The target is the ribonuclease VapC from Devosia.

Target sequence: MSGFLIDTNVVSETRKRNASPAAMDYLSRLESEHTYISVLTLGELRRGVVAKQATDKIMAAEFQSWLDDIEREYVGRTLTITAEIAHRWGEITSDRTRPVVDSLIAATAIVHGLTVVTRNVRDYQTLGIPVINPWN

Starting antibody Fv, with heavy (HC) and light (LC) chains each numbered sequentially: VH: EVQLLESGGGLEQPGGSLRLSCVVSGFPLRDHYVNWVRQAPGKGLEWVAIILFIFGSKYHADSVKGRFTISRDDSKNTLFLQMNNLRAEDTAVYYCTTTITTSDGEYEDFWGQGTLVTVSS VL: DIVMTQSPLSLPVSPGEPASISCRSTQSLEYDDYNNLDWYLQKPGQSPQLLIYLASNRASGVPDRFSGSGSGTYFTLKISRVEAEDFGVYYCVQDLYLEYTFGQGTKLEIK

All structures here are predicted, and every change in binding is computed from them rather than measured.

The first round makes the swap HC T101V in CDR-H3, where the threonine just grazes target P21. Predicted affinity is essentially unchanged, so the starting design remains the parent, the design on which the next swap is made. Valine only brushes target N18 and P21, probably too lightly to matter.

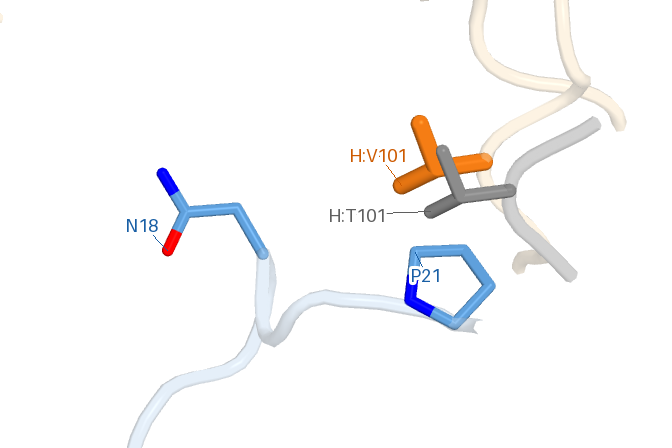
HC T101V beside target N18 and P21, with the old side chain gray, the new one orange and target residues blue. These views use one predicted model apiece and draw its polar contacts as dashes; some don't hold up in repeat predictions, and the text doesn't count them.

Round two tries HC D31N in CDR-H1. The aspartate hydrogen-bonds to target S28 and lies near the similarly negative target D25. The variant is predicted to bind about as well, and the parent stays. Asparagine keeps the hydrogen bond without the charge, which suggests that the repulsion costs little.

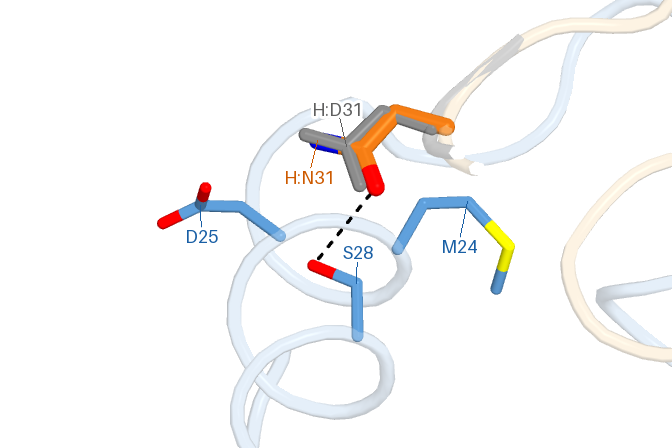
HC D31N with target M24, D25 and S28.

Next comes LC Y97H in CDR-L3. The tyrosine lies against target D56, I58, M59 and E62, hydrogen-bonding to D56 and, through its backbone, to target R17. This design is expected to be a stronger binder and becomes the parent. Histidine retains the contacts with target D56, I58 and M59, while LC Q27 gains a hydrogen bond to target D56 and the LC E99 backbone gains one to target E62. Other contacts are lost, including backbone bonds to target R17. The smaller ring may let the loop settle more favorably against these acidic residues.

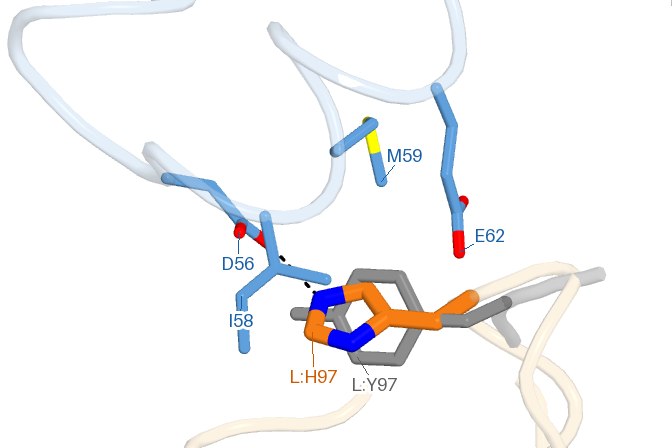
LC Y97H with target D56, I58, M59 and E62.

In round four, HC Y107G replaces a CDR-H3 tyrosine that lightly touches target R17 and N18. Predicted affinity is much lower, and the swap is dropped. Glycine makes no lasting contact, and the salt bridge from LC D95 to target R17 disappears, although HC Y33 gains hydrogen bonds to the target backbone. Lost bulk or added flexibility may disturb the surrounding loops.

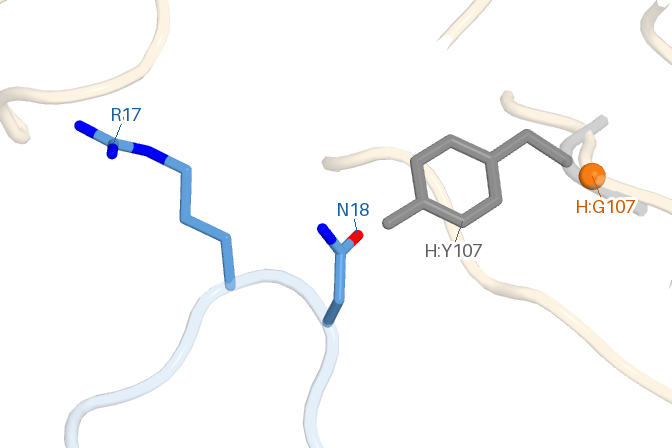
HC Y107G with target R17 and N18.

Round five tests LC E99S in CDR-L3. The glutamate bonds to target E62 through its backbone but also brings a like charge close to it. Predicted affinity holds level, leaving the parent in place. Serine keeps the backbone bond and adds a side-chain bond to target E62, so the contacts do not explain the lack of gain.

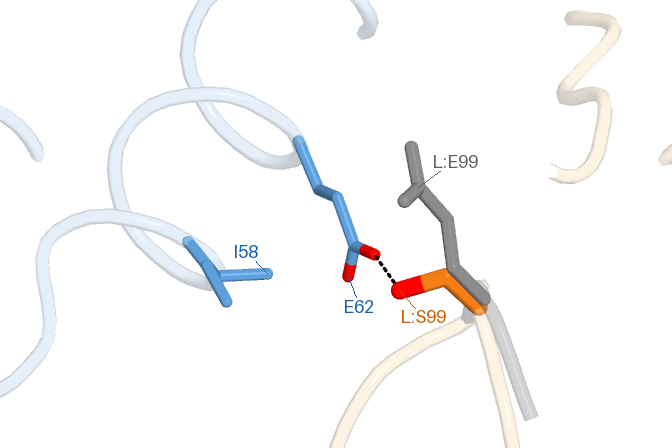
LC E99S with target I58 and E62.

HC L52V, in round six, shortens a CDR-H2 leucine that makes only glancing contact with target T14, R15 and W66. The design is predicted to bind far worse and is set aside. Valine grazes only target T14. Such faint contacts hardly account for the loss, though a side chain branched close to the backbone might distort the loop.

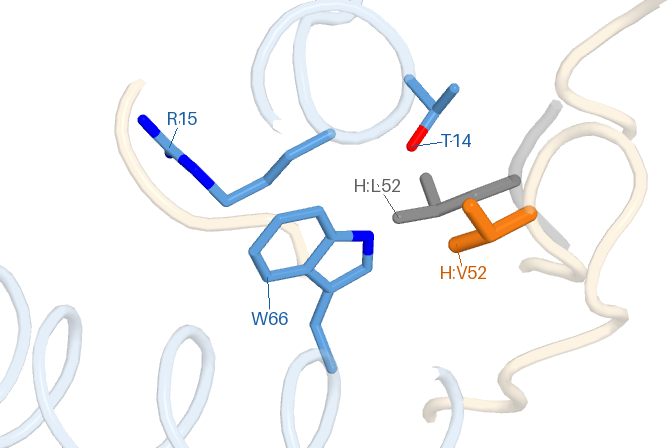
HC L52V with target T14, R15 and W66.

Round seven returns to the tyrosine at the edge of target R17 and N18 with HC Y107M. The variant is expected to be a comparable binder and is not adopted. Methionine rests against target N18. Taken with the glycine result, this suggests that the position needs a substantial side chain, though not necessarily a ring.

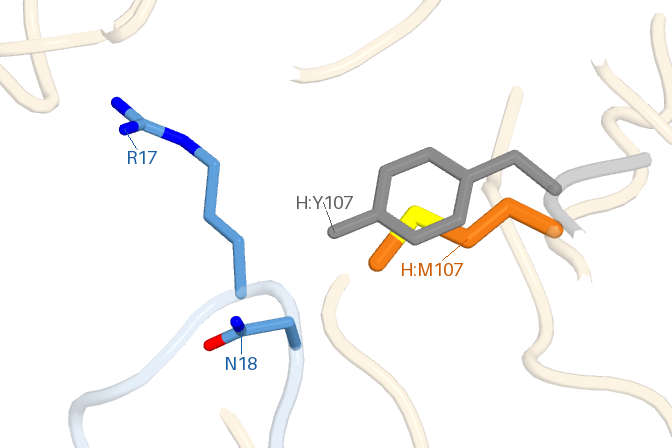
HC Y107M with target R17 and N18.

Round eight combines HC F55M/Y59E with LC L96G. In CDR-H2, HC F55 sits among target T14, I70, E73 and Y74, while HC Y59 touches target E62 and S65 and hydrogen-bonds to the backbone of target E62 and W66. In CDR-L3, LC L96 leans on target M59. The combination is expected to be a weaker binder and is discarded. Methionine trades target E73 for V11, glutamate bonds to target S65 instead of the helix backbone, and glycine scarcely reaches target M59. Lost aromatic and nonpolar surface may outweigh new contacts nearby, but no single swap can be blamed.

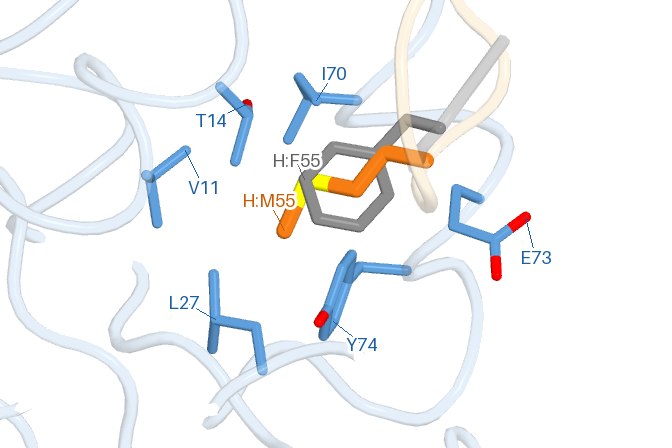
HC F55M with target V11, T14, L27, I70, E73 and Y74.

In round nine, LC Y100F removes the hydroxyl from a CDR-L3 tyrosine that lies against target R17 and hydrogen-bonds to it. Predicted affinity hardly moves, and the parent is retained. The ring still meets target R17, and HC R30 gains contact with target S28. The hydrogen bond appears dispensable.

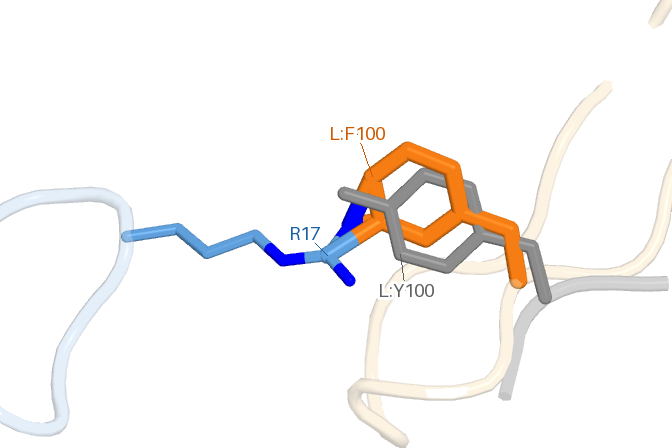
LC Y100F with target R17.

Round ten makes HC S57R in CDR-H2, where serine hydrogen-bonds to target D69. The design is predicted to bind much worse, so serine stays. The arginine cannot be placed reliably, leaving its contacts unknown. A positive charge would seem to suit an aspartate, but there may be no room for so long a side chain.

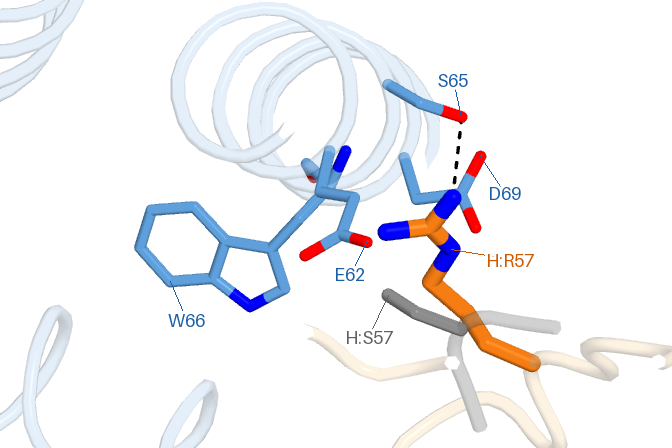
HC S57R with target E62, S65, W66 and D69.

LC L98F follows in CDR-L3. The leucine rests on target E62 and bonds to it through the backbone. Predicted affinity is higher, and the swap is carried forward. Phenylalanine keeps those contacts and reaches target R15 and F63, while LC Y31 also meets target F63. The broad ring probably fills this space more fully, offsetting losses that include the hydrogen bond from LC Y100 to target R17.

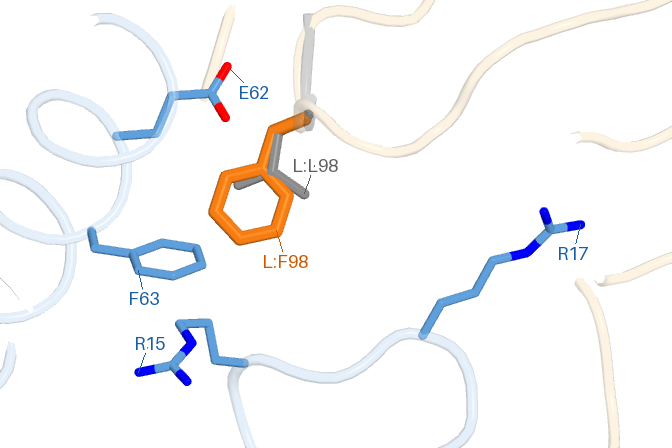
LC L98F with target R15, R17, E62 and F63.

Round twelve tries HC D31A, replacing the aspartate that bonds to target S28 near target D25. This design is predicted to bind better and takes over as the parent. Alanine gives up the hydrogen bond and nestles against target M24. Since asparagine also removes the charge without any gain, the small nonpolar contact is the likelier cause.

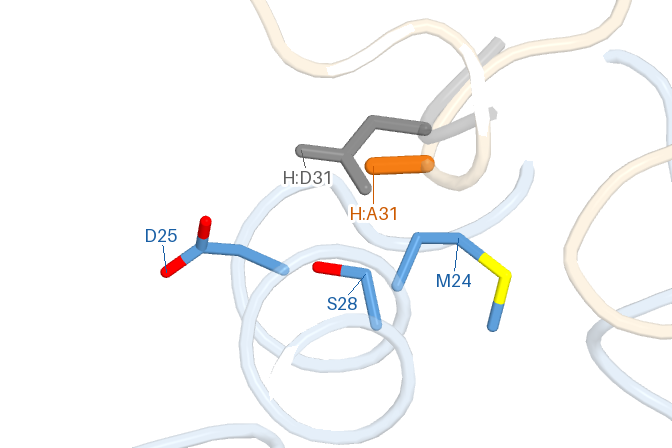
HC D31A with target M24, D25 and S28.

Round thirteen repeats LC E99S on the current parent, whose glutamate still sits near target E62 and bonds to it through the backbone. Again predicted affinity is about the same, and the swap is left out. Serine adds the same hydrogen bond as before, perhaps worth little in competition with water.

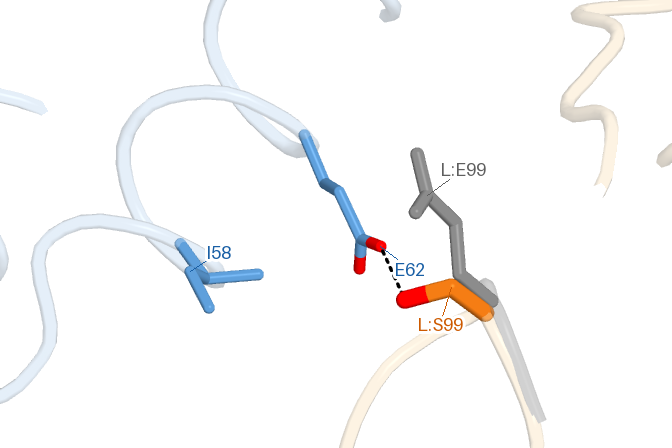
LC E99S with target I58 and E62.

In round fourteen, LC F98G replaces the ring that contacts target R15, E62 and F63. The variant is expected to be a far weaker binder, and phenylalanine is kept. No dependable arrangement emerges for glycine. Still, the order of phenylalanine over leucine over glycine suggests that nonpolar bulk matters here.

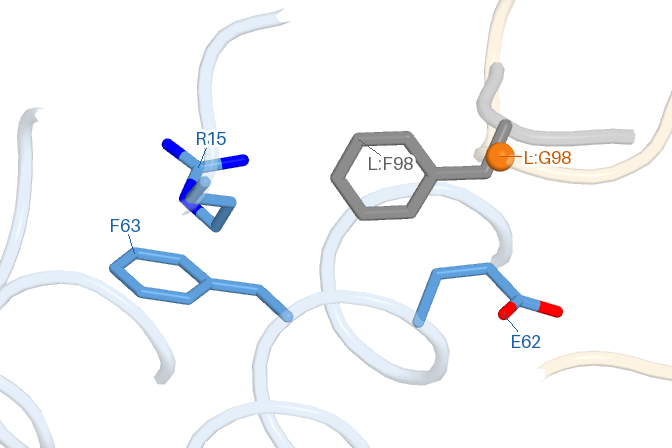
LC F98G with target R15, E62 and F63.

Round fifteen makes HC R30K in CDR-H1, where arginine lies against target S28. The design is predicted to bind much as the parent does and is not taken forward. Lysine only skims target S28, so close contact there seems to add little.

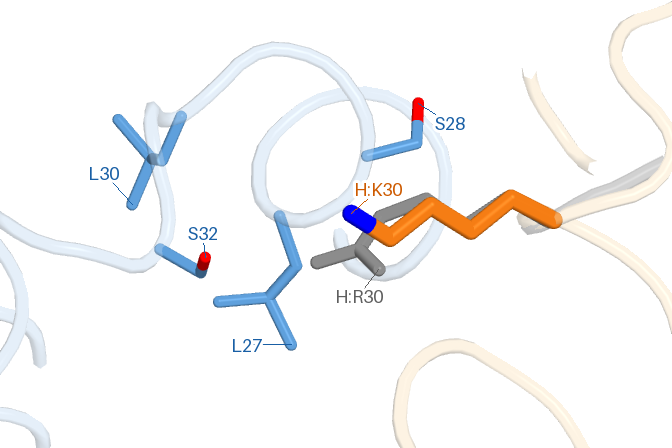
HC R30K with target L27, S28, L30 and S32.

Round sixteen joins HC F53P/F55Y in CDR-H2 with LC D95G in CDR-L3. HC F53 touches target T14, A19 and M24, HC F55 meets target T14, I70, E73 and Y74, and LC D95 forms a salt bridge with target R17. Predicted affinity is higher, and all three swaps are kept. Proline contacts only target M24, tyrosine preserves the ring's contacts and adds a hydrogen bond to target Y74, and glycine merely brushes target R17. The new bond or a stiffer CDR-H2 may help, but the contributions cannot be separated.

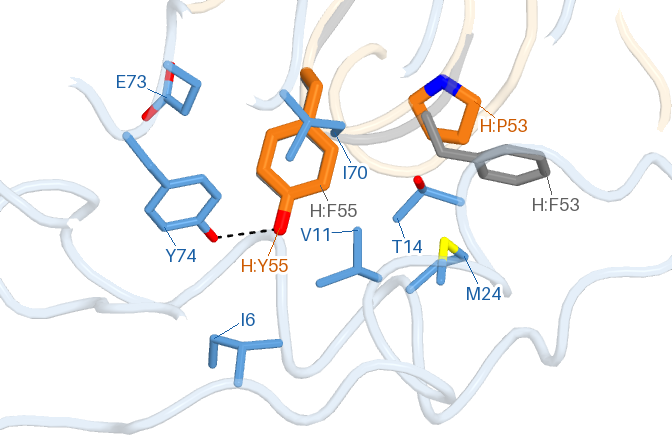
HC F53P/F55Y with target I6, V11, T14, M24, I70, E73 and Y74.

This last design is the best overall. It carries HC D31A/F53P/F55Y and LC D95G/Y97H/L98F, its interface is modelled with confidence, and it is predicted to bind far better than the starting antibody.

Final sequence: VH: EVQLLESGGGLEQPGGSLRLSCVVSGFPLRAHYVNWVRQAPGKGLEWVAIILPIYGSKYHADSVKGRFTISRDDSKNTLFLQMNNLRAEDTAVYYCTTTITTSDGEYEDFWGQGTLVTVSS VL: DIVMTQSPLSLPVSPGEPASISCRSTQSLEYDDYNNLDWYLQKPGQSPQLLIYLASNRASGVPDRFSGSGSGTYFTLKISRVEAEDFGVYYCVQGLHFEYTFGQGTKLEIK

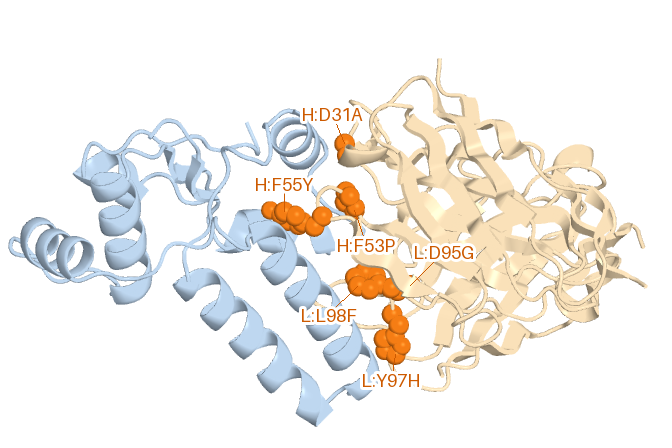
The whole final complex, with the target pale blue, the binder pale orange and side chains that differ from the start as orange spheres.

For this target, the predictions favor an interface carried by CDR-L3 and CDR-H2. In CDR-L3, they prefer histidine to tyrosine at LC 97, beside target D56, I58 and M59, and a large aromatic side chain at LC 98, against target R15, E62 and F63. In CDR-H2, they favor keeping leucine at HC 52 and a small hydrogen-bonding residue at HC 57, facing target D69. Tyrosines at HC 55 and HC 59, proline at HC 53 and glycine at LC 95 belong to the best design, though these positions are tested only in combinations. Nearby, alanine at HC 31 suits target M24, and HC 107 needs some bulk, whether tyrosine or methionine.

The predictions argue against glycine at LC 98 or HC 107, valine at HC 52 and arginine at HC 57, so even a residue with little target contact can be costly to trim. Simply relieving like charges at HC 31 or LC 99 brings no predicted gain, and close fit appears to count for more.